User: The target is ferrous iron transport protein A from Flavobacteriales.

Target sequence: MTTLLDLEIEKKAIILEVLPSPLSAKMAEMGIIEGEELSLTFKAPFGDPIAIEMNGSLLSLRKNEASLVKIQLI

Starting nanobody, numbered sequentially: EVQLVESGGGLVQPGGSLRLSCAASGRTLYILIMAWFRQAPGQEREFVAGIDWERDTELYADSVRGRFTNSRDNSKNTLYLQMNSLRAEDTAVYYCAALVPIDPDDDDYHIAVAYWGQGTLVTVSS

Advisor: All structures and binding outcomes here are predictions from modelled interfaces, not measurements.

User: The first design changes the binder's R to H at position 55, T to P at 57, A to V at 112 and A to G at 114. Is it worth pursuing?

Advisor: No, it is predicted to bind far worse, so the starting nanobody remains the baseline. There, R55 in CDR2 forms a salt bridge with target D48, and T57 grazes target P45. In CDR3, A112 and A114 hydrogen-bond backbone to backbone with target strand residues S60 and L58. The variant has no reliable pose to show which substitution matters.

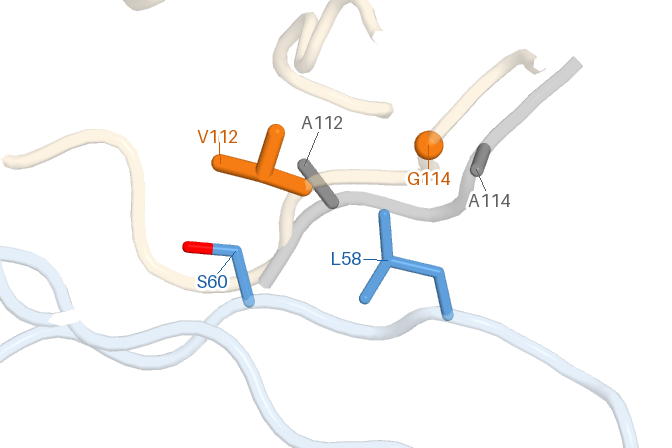
Binder positions 112 (A to V) and 114 (A to G) near target L58 and S60, with old side chains gray, new ones orange and target residues blue. Throughout, dashed lines are the polar contacts of just the one model drawn; the description keeps to bonds found in a majority of the models.

User: Does E to D at position 54, with R to F at 55, L to E at 99 and D to E at 103, enhance affinity over the baseline?

Advisor: No, predicted affinity is greatly diminished, and no dependable complex emerges. Baseline E54 pairs with target R62, while L99 rests against target L58, L59 and S60. Placing a charge beside those leucines may be costly, as may removing R55's positive charge.

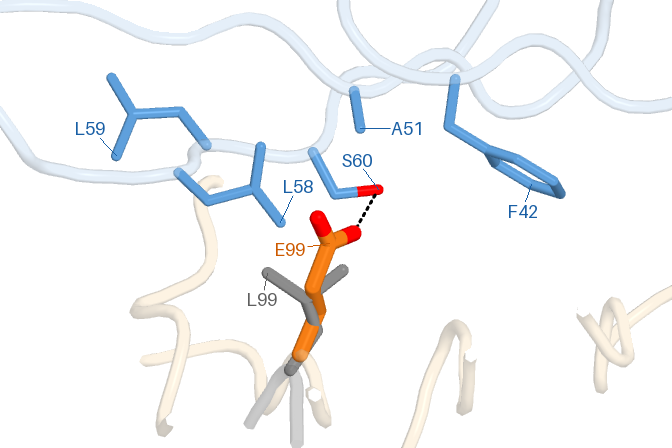
L to E at binder position 99, with target F42, A51, L58, L59 and S60.

User: Do D to W at position 52, R to I at 55, L to V at 99 and D to Y at 103 weaken or strengthen the association?

Advisor: They weaken it sharply in the prediction, leaving the binder's placement uncertain. Baseline D52 only brushes target P49, and D103 has no lasting contact. Isoleucine cannot replace R55's salt bridge, and valine has less reach than L99, but neither effect is isolated.

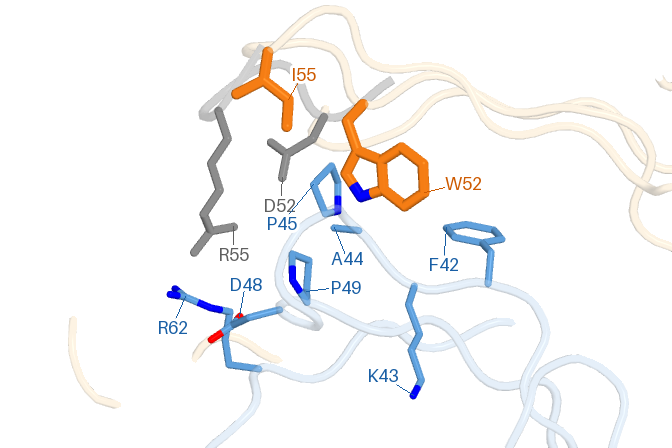
D to W at binder position 52 and R to I at 55, near target F42, P45, D48, P49 and R62.

User: What does A to P at position 112 do to affinity on its own?

Advisor: It lowers predicted affinity greatly, with no trustworthy pose. Proline lacks an amide hydrogen and restricts the backbone, so it probably disrupts the main-chain pairing that A112 makes with target S60.

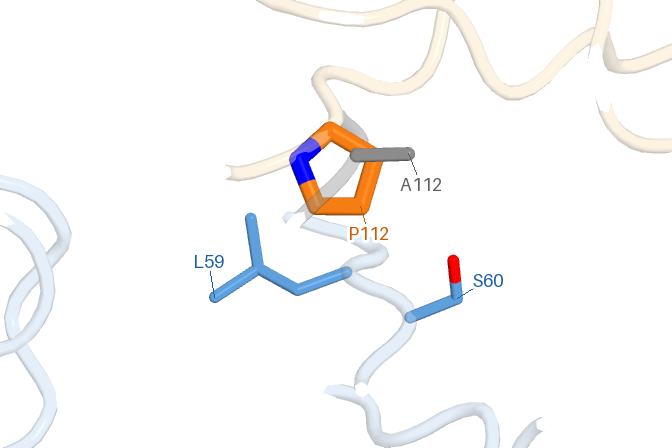
A to P at binder position 112, laid onto the baseline pose beside target L59 and S60.

User: Explain whether affinity is gained or lost with D to G at position 52, I to V at 102, D to I at 103 and D to G at 108.

Advisor: A great deal is lost in the prediction. Binder V102 keeps isoleucine's contacts with target K26 and M30, and I103 newly meets K26. However, G108 lacks D108's backbone hydrogen bond to target R62, and binder E54 loses its salt bridge to that arginine. Looser anchoring there may outweigh the added packing.

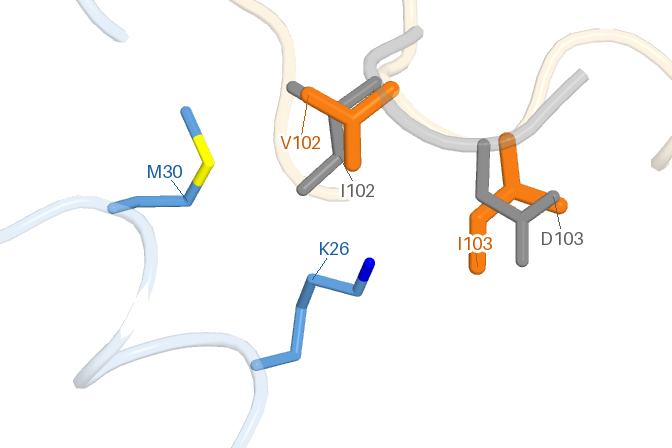
I to V at binder position 102 and D to I at 103, with target K26 and M30.

User: Is a design with D to Y at position 52, L to K at 59, Y to H at 109 and A to I at 112 worth pursuing?

Advisor: No, it is expected to bind far worse, and its pose is unresolved. The binder's L59 normally lies against the target stretch from F42 to P45, a largely nonpolar surface that may suit lysine poorly. The other substitutions could also contribute.

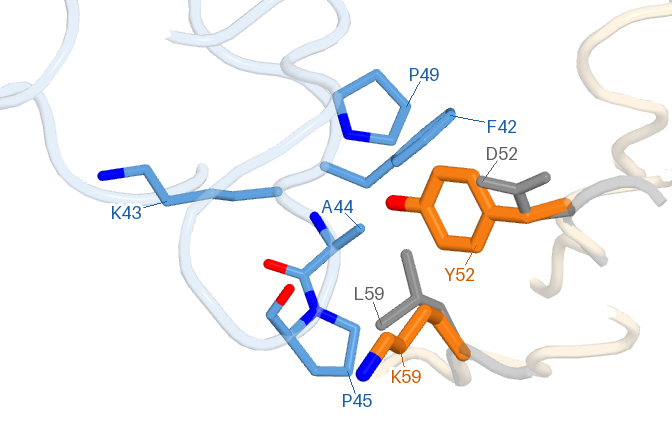
L to K at binder position 59 and D to Y at 52, laid onto the baseline pose near target F42 to P45 and P49.

User: Does D to Y at position 108 alone enhance affinity?

Advisor: No, predicted affinity is diminished. Tyrosine preserves the backbone hydrogen bond to target R62, but binder E54 loses its salt bridge to R62 and binder I33 leaves target P49. The cost seems indirect, perhaps from a shift in how the binder sits.

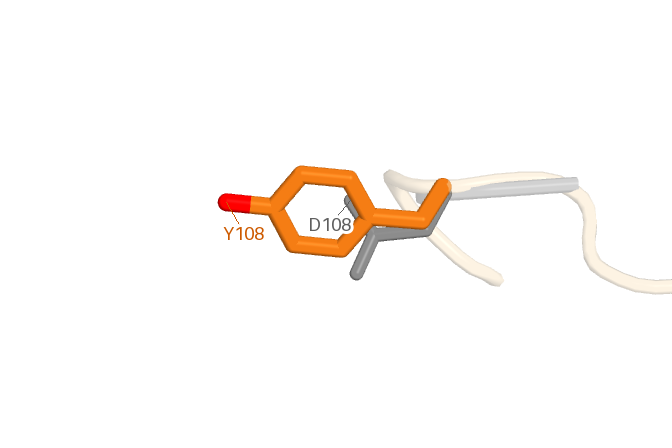
D to Y at binder position 108, with no target residue near enough to draw.

User: Does Y to V at position 109 weaken or strengthen the association?

Advisor: It strengthens the predicted association, and this design becomes the baseline. Tyrosine's backbone hydrogen-bonds to target R62, whereas valine nestles against target helix residues L23 and K26. Binder D108 and H110 also give up backbone bonds to R62, but H110 now leans on that arginine and gains a backbone bond to target E65, while binder D103 reaches K26. The smaller, nonpolar side chain apparently lets CDR3 settle differently against the helix.

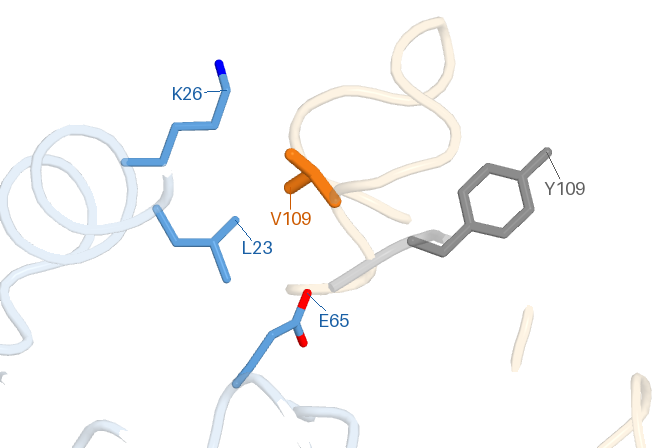
Y to V at binder position 109, with the old binder laid onto the new pose near target L23, K26 and E65.

User: What do E to W at position 54, E to I at 58, A to Q at 112 and V to Y at 113 do to affinity?

Advisor: They lower it substantially in the prediction. Binder Q112 still pairs with target S60, and Y113 retains valine's contacts with target M30 and L59. But W54 forfeits the salt bridge to target R62, and binder R55 loses its own to target D48, which plausibly contributes to the drop.

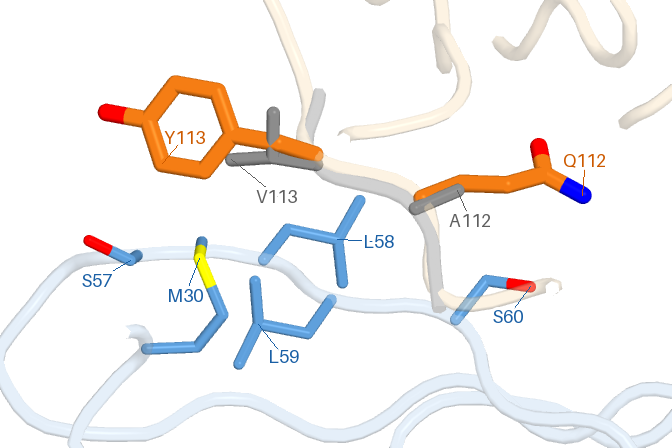
V to Y at binder position 113 and A to Q at 112, with target M30 and S57 to S60.

User: Explain whether L to P at position 59, I to R at 102, D to L at 103 and V to A at 109 gain or lose affinity.

Advisor: They lose much of the predicted affinity, and no convincing pose remains. In the baseline, binder I102, D103 and V109 all touch target K26, with D103 forming a salt bridge. Removing that acid and adding arginine could repel the lysine, while proline may distort CDR2.

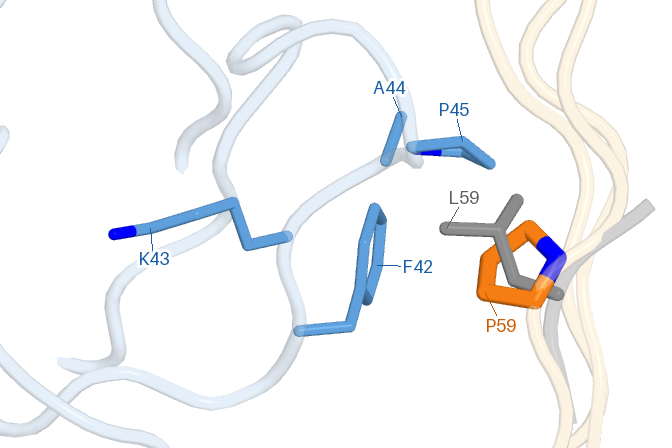
L to P at binder position 59, laid onto the baseline pose beside target F42 to P45.

User: Is it worth pursuing E to I at position 58, L to V at 59, D to K at 103 and D to E at 106?

Advisor: No, the modelled binding is far worse. Binder V59 still touches target A44 but no longer reaches F42, and K103 puts a like charge beside target K26 in place of a salt bridge. Both are plausible costs, since binder positions 58 and 106 make little or no contact.

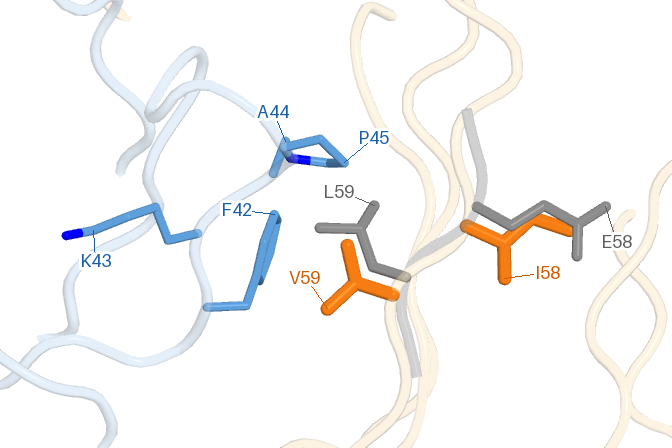
L to V at binder position 59 and E to I at 58, with target F42 to P45.

User: Do D to G at position 56, L to F at 99, I to V at 102 and A to G at 112 enhance affinity?

Advisor: Yes, predicted affinity is enhanced, and all four carry forward into the new baseline. Binder F99 keeps leucine's contacts with target L58, L59 and S60 and extends to F42 and A51, suggesting that the ring fills this hydrophobic patch more fully. G112 adds backbone hydrogen bonding to target S60, V102 still meets target K26 and M30, and position 56 stays out of contact. No substitution can be credited alone.

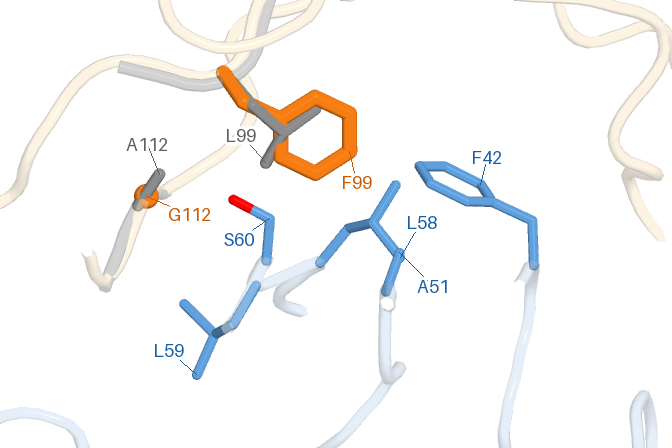
L to F at binder position 99 and A to G at 112, with target F42, A51, L58, L59 and S60.

User: Does V to I at position 113 weaken or strengthen the association?

Advisor: It does neither in the prediction, so the baseline keeps valine. Both side chains rest on target L59, and isoleucine's extra carbon finds no new partner.

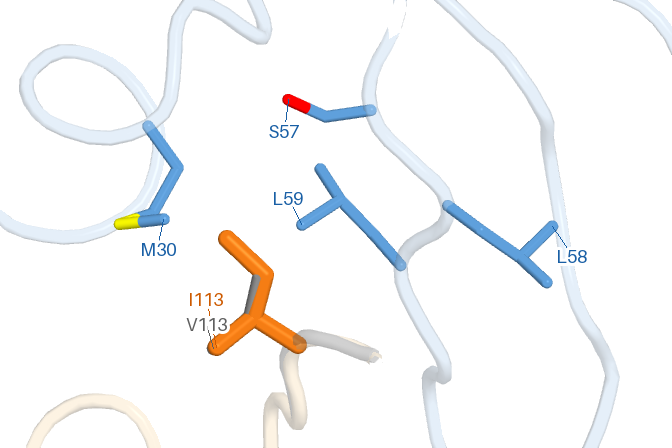
V to I at binder position 113, with target M30, S57, L58 and L59.

User: What does H to I at position 110 do to affinity?

Advisor: It lowers predicted affinity. Like histidine, isoleucine lies against target R62 and keeps the backbone hydrogen bond to target E65, so the contacts do not explain the loss. A polar ring may simply suit these charged neighbours better.

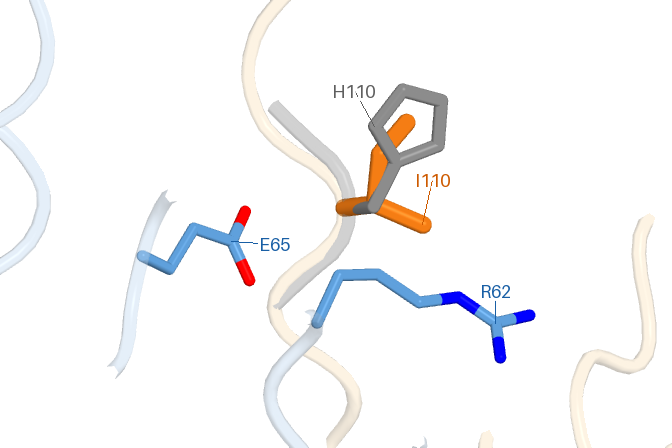
H to I at binder position 110, with target R62 and E65.

User: Explain whether affinity is gained or lost with L to R at position 32, L to G at 59, D to N at 103 and G to A at 112.

Advisor: The predicted loss is large. Binder R32 in CDR1 brings positive charge near target R62, G59 gives up packing against target F42 and A44, and N103 cannot form a salt bridge with target K26. A112 still pairs with target S60 but lacks glycine's additional bonding. Any of these could contribute.

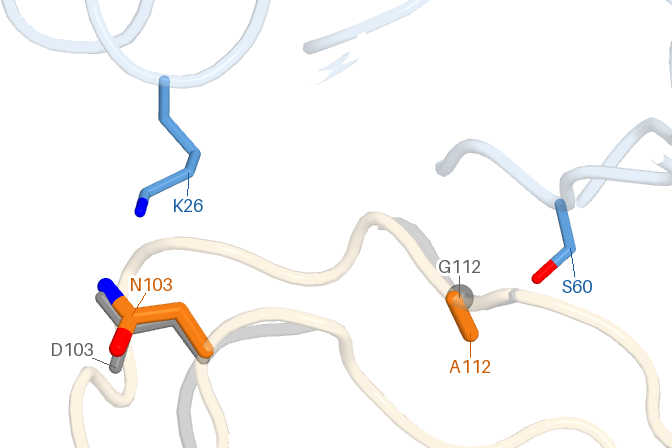
G to A at binder position 112 and D to N at 103, with target K26 and S60.

User: Is the design with L to W at position 59, F to L at 99, D to Y at 108 and G to N at 112 worth pursuing?

Advisor: No, it is predicted to bind worse. Binder W59 adds contact with target P45, and N112 stays bonded to target S60. However, L99 loses the ring's contacts with target A51, L58 and L59, and the salt bridges from binder E54 and R55 disappear. The losses appear to outweigh the gains.

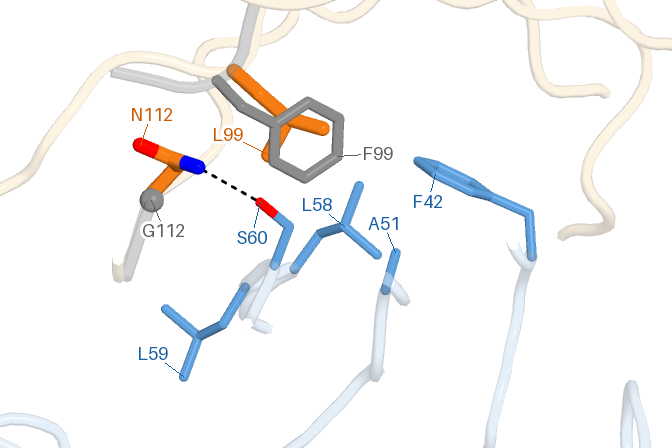
F to L at binder position 99 and G to N at 112, with target F42, A51, L58, L59 and S60.

User: Do E to Q at position 54, L to T at 59, D to V at 108 and I to D at 111 enhance affinity?

Advisor: No, computed affinity is greatly diminished, without a credible pose. Baseline I111 touches target E65 and bonds to it through the backbone, so aspartate could bring like charges together. Q54 also removes the charge that pairs with target R62.

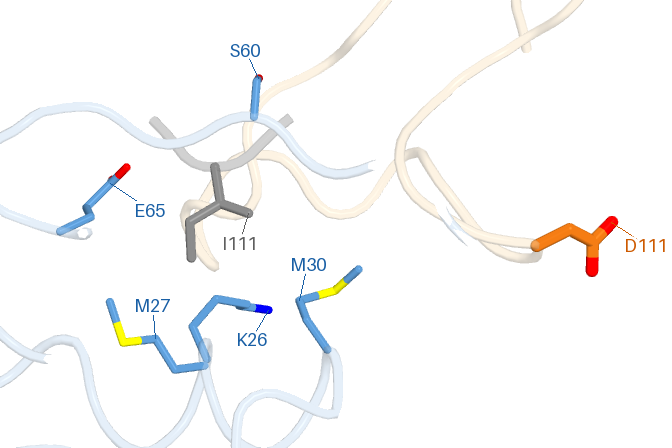
I to D at binder position 111, laid onto the baseline pose near target K26, M27, M30, S60 and E65.

User: Which design is best overall, and what does this target want from a binder?

Advisor: The best carries D to G at position 56, L to F at 99, I to V at 102, Y to V at 109 and A to G at 112. It is predicted to bind far better than the starting nanobody, with a confidently modelled interface.

Final sequence: EVQLVESGGGLVQPGGSLRLSCAASGRTLYILIMAWFRQAPGQEREFVAGIDWERGTELYADSVRGRFTNSRDNSKNTLYLQMNSLRAEDTAVYYCAAFVPVDPDDDDVHIGVAYWGQGTLVTVSS

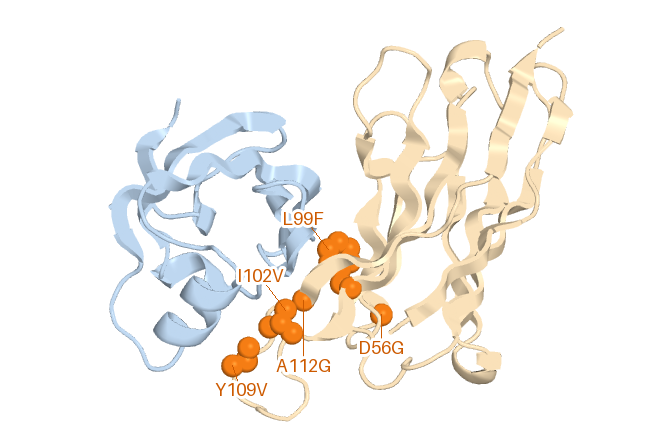
The final complex, with the target pale blue, the binder pale orange and side chains that differ from the start as orange spheres.

The predictions favor a CDR3 whose backbone pairs with target S60 and L58 through small residues at binder positions 112 and 114. They favor nonpolar cover around target F42 and L58, supplied by binder F99, I33, F37, F47, L59 and W116. Compact hydrophobic residues suit binder positions 102 and 109 by the target helix, and valine or isoleucine serves at 113. Histidine is preferred to isoleucine at 110.

They also favor complementary charges: binder R45 with target E53, E54 with R62, R55 with D48 and D103 with K26.

The clearest things to avoid, each tested alone, are proline at 112, isoleucine at 110 and, in the starting design, tyrosine at 108. Combined substitutions more tentatively argue against shrinking binder L59, adding charge at 99 or 111, and placing positive residues near target K26 or R62.